Student: How does a binder grip a surface where acidic side chains crowd around exposed leucines? The target is a polymerase beta nucleotidyltransferase domain-containing protein from Clostridiaceae.

Target sequence: MDSEEERKYALEKLNSEEVQNFIDEHNISNLILFGSLNHGEFNEISDVDIALLNEEKISLDTILELELFLENLLNRPIDVVDLRSEKLDLFVKINILNNGKVLFSKDNNKMFDIICDEVDRTYRENENFMYFRRIDVLS

Starting 90-residue minibinder: PPPRPKTKAEDKAERRREKAADHKRLILRALEEQGRLTPEFAESVEELYRIAINNPKAFFMLKKLLGMVMAGASNTAEYARSALEELARQ

Structure prediction before any mutation:
């Protein structure tokens, strides 16, 4: 299967009833595609990158179950992240929010828009903090 | 100047390390709850984790072990020992 067929197959499966049923059963509110399947070179060895967004943090059990489910479905490595995780790098979060594709949303992207505002505010606050620290160093 | 954006490779490696730590913790907790954790098995899980931090093959073996433990498979200790033996040959 060539690279374009690999991309089509992966996208088709991610939009399937099987995935929809899994998402519904686990009360996942938003599923976002990012990484090379969404933007960039995607081939037979590429992983699939998925971001999740709920009202509250998603359990590690749910993340693992989704990864294992999708690995079996797509026969390739799957990387799932939670947009509410404090461990997720801020710039990675910004990239997902700016360039990710929402494959599923229970609330017509309402929560996605809310987290975009929260991240924008966090970024501006951190930028100001770094500016004040540079002034200390130079004096 | 702090902080700089991570490269895609650095971010993936860091995330893999964090997931490996979570996988180890979940394996050990589940085995203890199932009454199946022994000192020898715990040592095998810990060793597989240490290798998994910088070795993608070991990372997938650790993740597979977690999936087997969650499913209640009976051969998890043998799998862990076999995985370590395979990694030692490399």
């Amino acid at each position: 299967m060539d690279s374009e067929e690999e991309r089509k197959y992966a996208l088709e499966k991610l939009n399937s009833e099987e995935v929809q049923n899994f998402i519904d059963e686990h009360n996942i509110s938003n599923l976002i595609l990012f990484g090379s399947l969404n933007h960039g070179e995607f081939n037979e060895i590429s992983d699939v990158d998925i971001a999740l967004l709920n009202e509250e943090k998603i359990s590690l059990d749910t993340i693992l179950e989704l990864e294992l489910f999708l690995e079996n479905l797509l026969n390739r490595p799957i990387d799932v992240v939670d947009l509410r995780s404090e461990k997720l790098d801020l710039f990675v979060k910004i990239n997902i929010l700016n360039n990710g594709k929402v494959l599923f949303s229970k609330d017509n992207n309402k929560m996605f828009d809310i987290i975009c505002d929260e991240v924008d505010r966090t970024y501006r606050e951190n930028e100001n903090f770094m500016y004040f620290r540079r002034i200390d160093v130079l004096s | 100047p702090p902080p700089r954006p991570k490269t895609k490779a650095e971010d993936k490696a860091e995330r893999r390390r964090e997931k490996a730590a979570d996988h180890k913790r979940l394996i050990l907790r589940a085995l203890e709850e199932q009454g199946r954790l022994t000192p020898e098995f715990a040592e095998s899980v810990e060793e597989l984790y240490r290798i998994a931090i910088n070795n993608p093959k070991a990372f997938f073996m650790l993740k597979k072990l977690l999936g087997m433990v969650m499913a209640g498979a009976s051969n998890t200790a043998e799998y862990a020992r076999s995985a370590l033996e395979e990694l030692a040959r490399q």

Tutor: It must cover the greasy atoms without stranding charges away from water. Every structure and effect discussed here is a prediction, and none rests on a binding measurement.

Student: Take P5R+K8E+D11Q. The binder's loop residue P5 grazes target F91; on helix 1, K8 has no steady partner and D11 rests against target V92.

Tutor: The modelled interaction gets stronger, making this the incumbent, the design that further substitutions build on. R5 lies against target F91, while E8 and Q11 hydrogen-bond to target N95 and D89, respectively. Removing an acid near D89 may help, but the three effects cannot be separated.

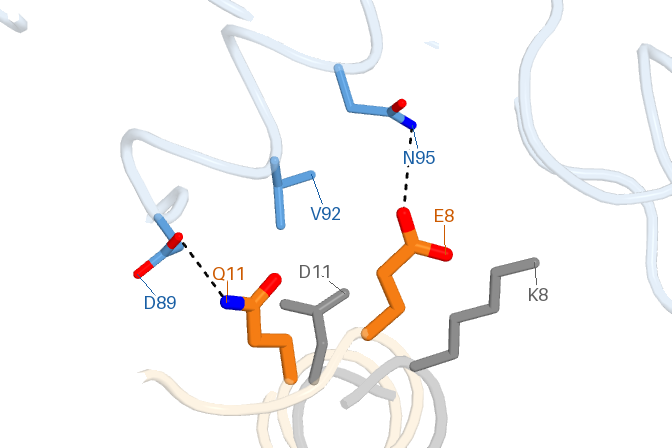
D11Q and K8E near target D89, V92 and N95, with old side chains gray, new ones orange and target residues blue. Only one of the repeated predictions is pictured each time, with dashes for its possible hydrogen bonds; the description keeps to bonds found in a majority of the models.

Student: What about H23A+M70R? Binder H23 skims target L64, and M70, on helix 3, now lacks a steady contact.

Tutor: The pair is expected to enhance affinity and is carried forward. A23 still only skims L64, while R70 forms a salt bridge with target D61. Binder K19 and K63 both settle against L64, perhaps because alanine leaves room.

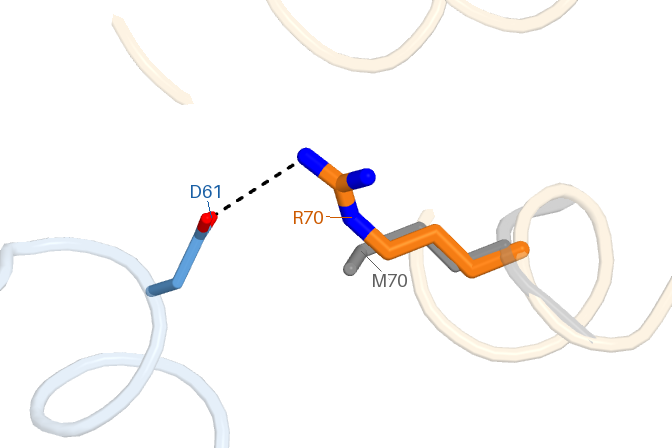
M70R beside target D61, with the old binder laid onto the new pose.

Student: And E18W+K19E? Binder E18 brushes target K87; K19 bridges target E67 and D79 and hydrogen-bonds to V80's backbone.

Tutor: The modelled interaction weakens, so the incumbent stays. W18 leans on target K87, but E19 loses those polar bonds and sits near target E67, probably repelling it.

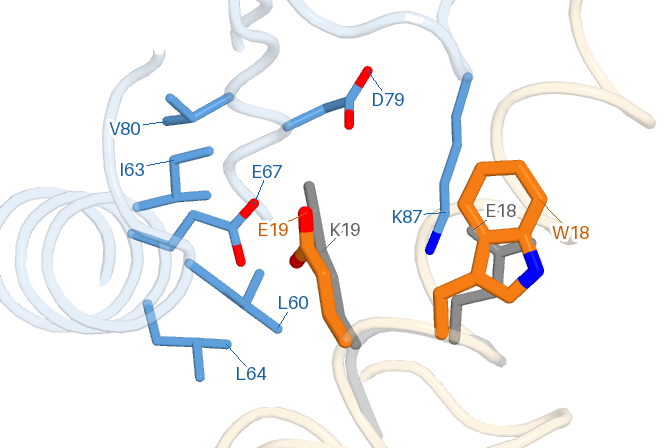
K19E and E18W among target E67, D79, V80 and K87.

Student: In Q11K+K63Y, the original glutamine hydrogen-bonds to target D89, and the helix 3 lysine pairs with target E67 and E71. What happens?

Tutor: Expected affinity falls sharply. K11 gains a salt bridge to D89, but Y63 offers E67 a hydrogen bond in place of two salt bridges, and the pose shifts. A neutral ring plausibly suits that acidic pair poorly.

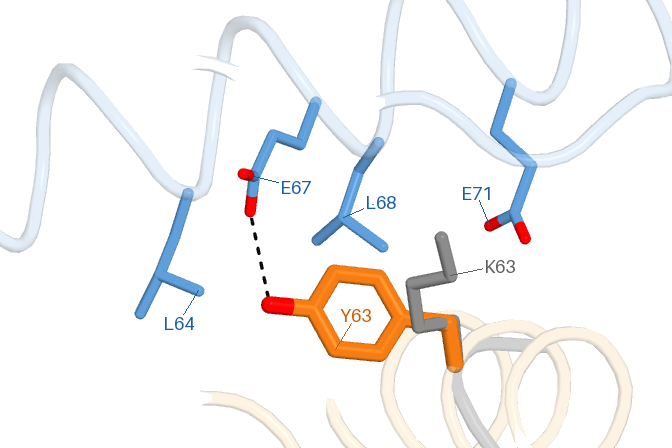
K63Y near target E67 and E71, with the old binder superimposed on the new pose.

Student: How does K19M+K63S fare? Both binder lysines pair with target E67 and a second acid.

Tutor: Predicted affinity is about unchanged, and the incumbent remains. However, the binder docks differently, with M19 against target F91 and V92, and S63 hydrogen-bonding to target N98 and N99. That says little about the lysines' value in the original arrangement.

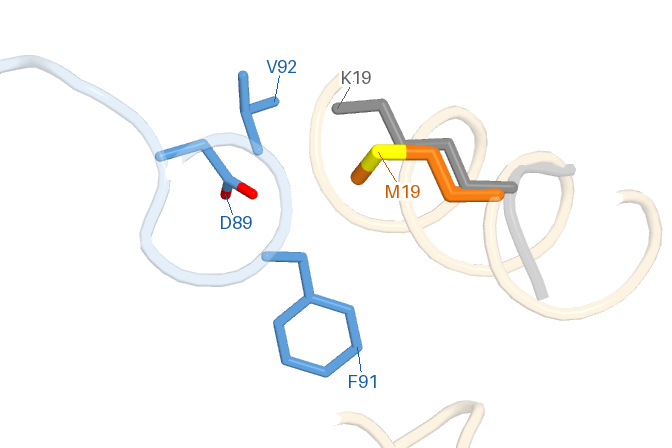
K19M with target D89, F91 and V92, the old binder overlaid on the new pose.

Student: Consider R5P+R70I. Binder R5 touches target F91, and R70 pairs with target D61.

Tutor: The modelled interaction holds roughly level, and neither substitution is kept. Neither new residue finds a steady partner, suggesting that both arginine contacts are dispensable here.

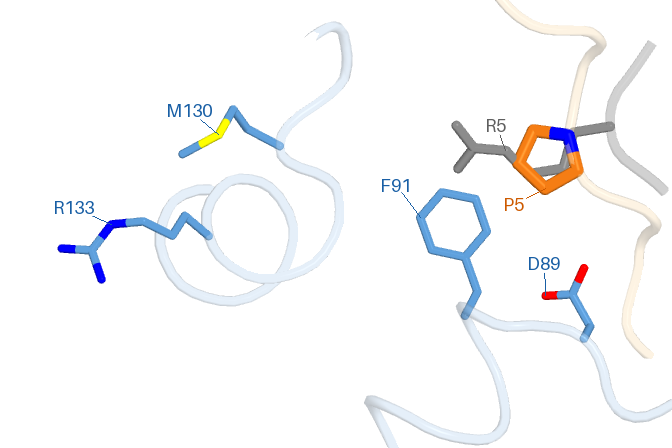
R5P near target D89, F91, M130 and R133.

Student: What of D22L+R70M? Binder D22, on helix 1, lies against target L60, and R70 has its bridge to target D61.

Tutor: This design is expected to enhance affinity and becomes the incumbent. M70 makes no lasting contact, but L22 spreads across target L60, D61 and L64. Leucine probably suits this greasy patch, and it removes a negative charge near D61.

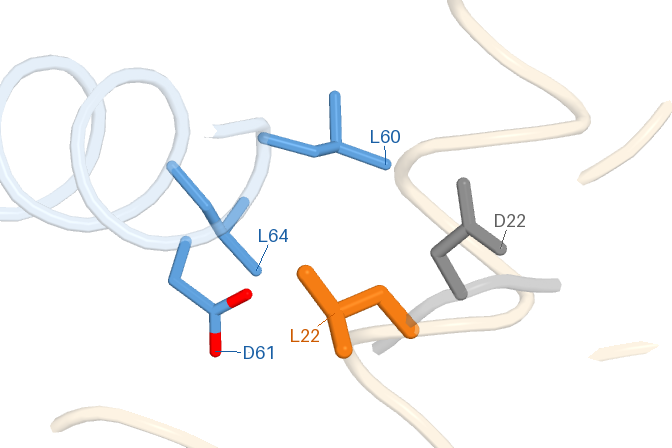
D22L beside target L60, D61 and L64.

Student: And P2D+A23L+F60L? Binder P2 and A23 graze target R133 and L64, respectively; F60, on helix 3, covers target E71, R76 and P77.

Tutor: The modelled interaction gets much weaker. D2 has no steady partner, and the binder's new L60 retains only target E71. L23 meets target L64, which binder K63 and L66 lose. Both crowding and the missing ring could contribute.

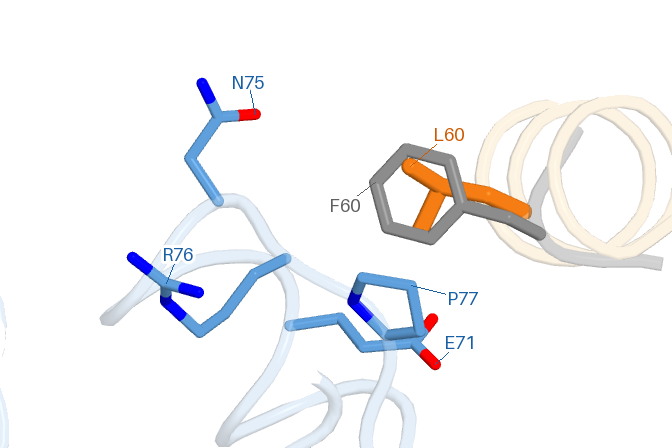
F60L near target E71, N75, R76 and P77.

Student: Take Q11H+R15M+K19R. Binder Q11 bonds to target D89's backbone, R15 pairs with target D79, and K19 holds target E67, D79 and V80.

Tutor: Together they are expected to reduce affinity greatly. H11 bonds to target K87's backbone instead, and M15 touches K87 with no bridge to D79. R19 keeps both salt bridges but loses the V80 bond, so geometry may matter alongside charge.

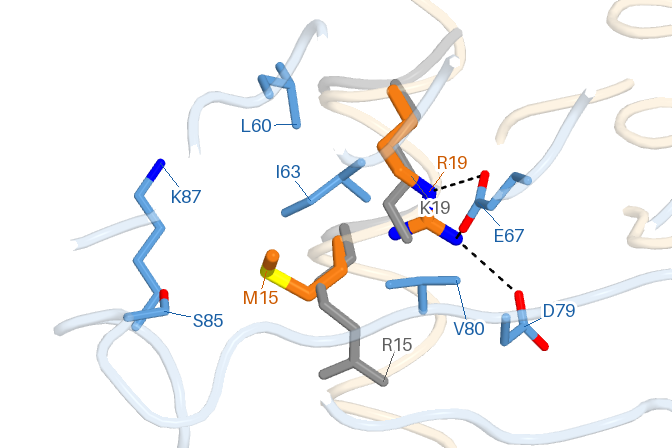
K19R and R15M among target E67, D79, V80 and K87.

Student: What about Q11H+A23F, where the binder's glutamine holds target D89 and its alanine hardly reaches target L64?

Tutor: A far weaker modelled interaction results. H11 touches target D89 and V92 without the hydrogen bond, F23 presses on L64, and the pose shifts. Bulk at binder position 23 may displace neighbouring contacts.

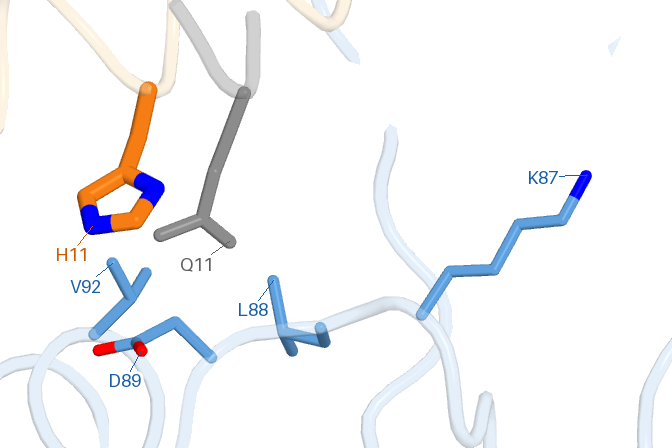
Q11H near target K87, L88, D89 and V92.

Student: And R15K+E18W+A23L? Binder R15 pairs with target D79, E18 now pairs with target K87, and A23 skims target L64.

Tutor: Predicted affinity drops steeply. The binder has no reliable placement, so contacts cannot explain the loss.

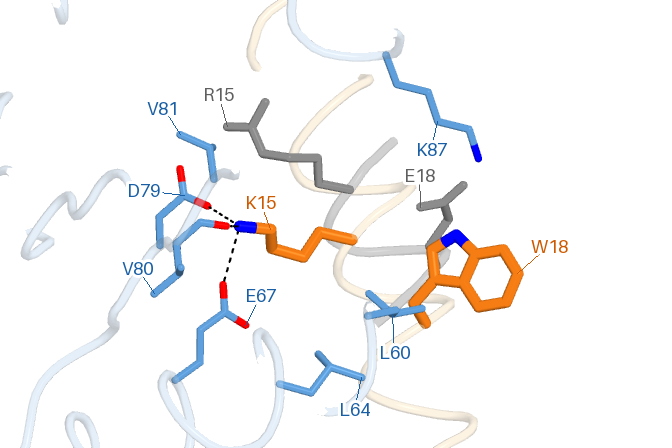
R15K and E18W with target D79, V81 and K87.

Student: How about E18I+L22I+F60Q? The outgoing residues meet, in order, the target's K87, its leucine patch, and its E71, R76 and P77.

Tutor: That is expected to reduce affinity. I18 loses the salt bridge, I22 keeps target L60 and L64 but not D61, and Q60 hydrogen-bonds to target E71 and touches P77. The new bond apparently cannot repay the combined losses.

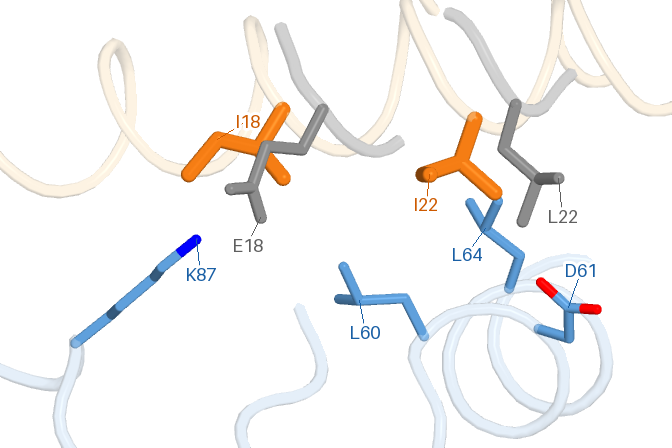
L22I and E18I near target L60, D61, L64 and K87.

Student: Consider E8R+F60V+K63I. Binder E8 touches target V92, F60 covers the target's P77 loop, and K63 engages target E67, E71 and the I78 backbone.

Tutor: The modelled interaction becomes much weaker. R8 scarcely reaches the target, V60 retains only target E71, and I63 only target L68. Branched hydrocarbons probably replace neither the ring's breadth nor the lysine's polar bonds.

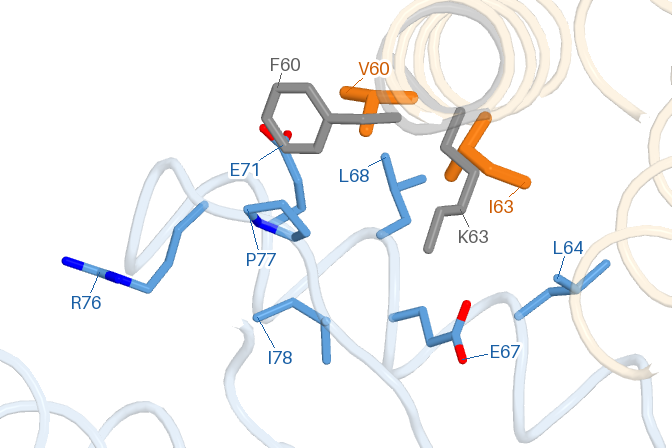
K63I and F60V among target E67, L68, E71, P77 and I78.

Student: What does R5Q+K63R do? Binder R5 rests on target F91, and K63 lies along target L64 and L68 while making those polar bonds.

Tutor: It lowers expected affinity. Q5 keeps F91 and adds a hydrogen bond to target D89, and R63 preserves the polar bonds. The cause is unclear, though packing may suffer: R63 leaves target L64, and binder L22 leaves target L60.

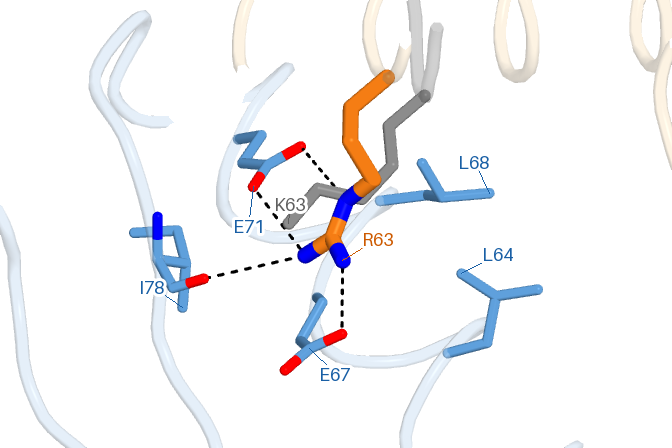
K63R beside target L64, E67, L68, E71 and I78.

Student: And R5L+F59Y? Binder R5 contacts target F91, while F59, on helix 3, just brushes target E67.

Tutor: The modelled interaction gets weaker. L5 still meets F91 and Y59 hydrogen-bonds to E67, but binder Q11 loses its bond to target D89's backbone. A new hydrogen bond may not cover the cost of shedding water.

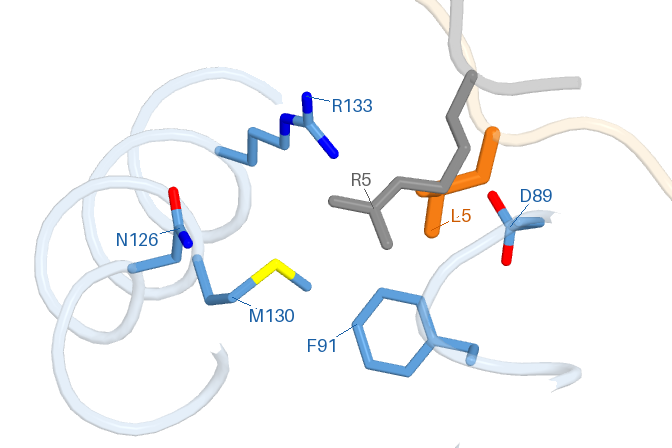
R5L near target F91, N126, M130 and R133.

Student: What about E18Q+K19M? Binder E18 pairs with target K87, and K19 with target E67 and D79.

Tutor: A large reduction in affinity is expected. Q18 only grazes K87, and M19 turns to target I63 and L64. That greasy contact seems a poor trade for three salt bridges and the bond to target V80.

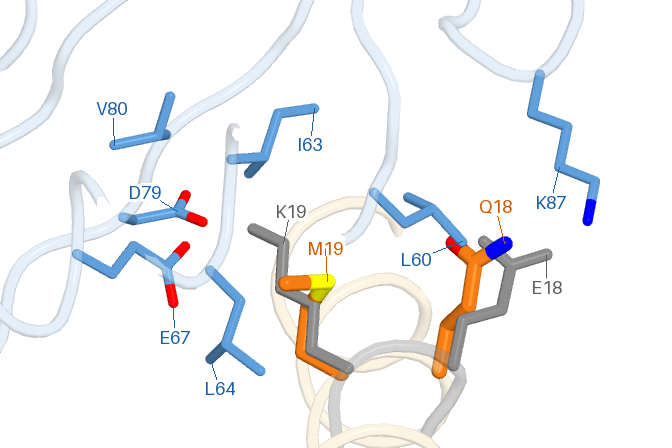
K19M and E18Q among target I63, L64, E67, D79 and K87.

Student: Which design ranks highest overall?

Tutor: The incumbent, carrying P5R+K8E+D11Q+D22L+H23A, with position 70 back to methionine. Its modelled interaction is far stronger than the starting design's, and its interface is confidently predicted.

Final sequence: PPPRRKTEAEQKAERRREKAALAKRLILRALEEQGRLTPEFAESVEELYRIAINNPKAFFMLKKLLGMVMAGASNTAEYARSALEELARQ

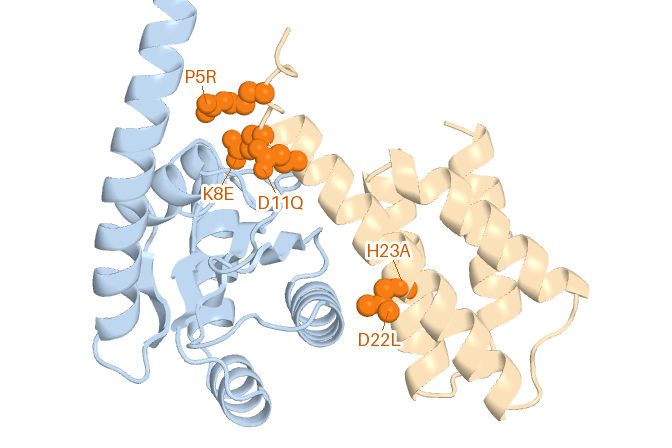
The final complex, target pale blue and binder pale orange, with side chains that differ from the start as orange spheres.

Student: So what does this target want from a binder?

Tutor: The predictions favor positive side chains facing its acids: binder K12 at target D47 and D49, R15 at target D79, K19 between target E67 and D79, and K63 between target E67 and E71. Designs with arginine at 19 or 63 rank below those with lysine.

They also favor binder L22 on the leucine patch, a broad ring such as F60 over target P77, Q11 hydrogen-bonding to target D89, and E18 opposite target K87. Binder positions 5 and 70 appear less important.

They disfavor acid at binder position 19, bulk at 23, smaller residues at 60 and, in this binding arrangement, neutral replacements for K19 or K63. Because every design changes several residues together, each preference remains an inference.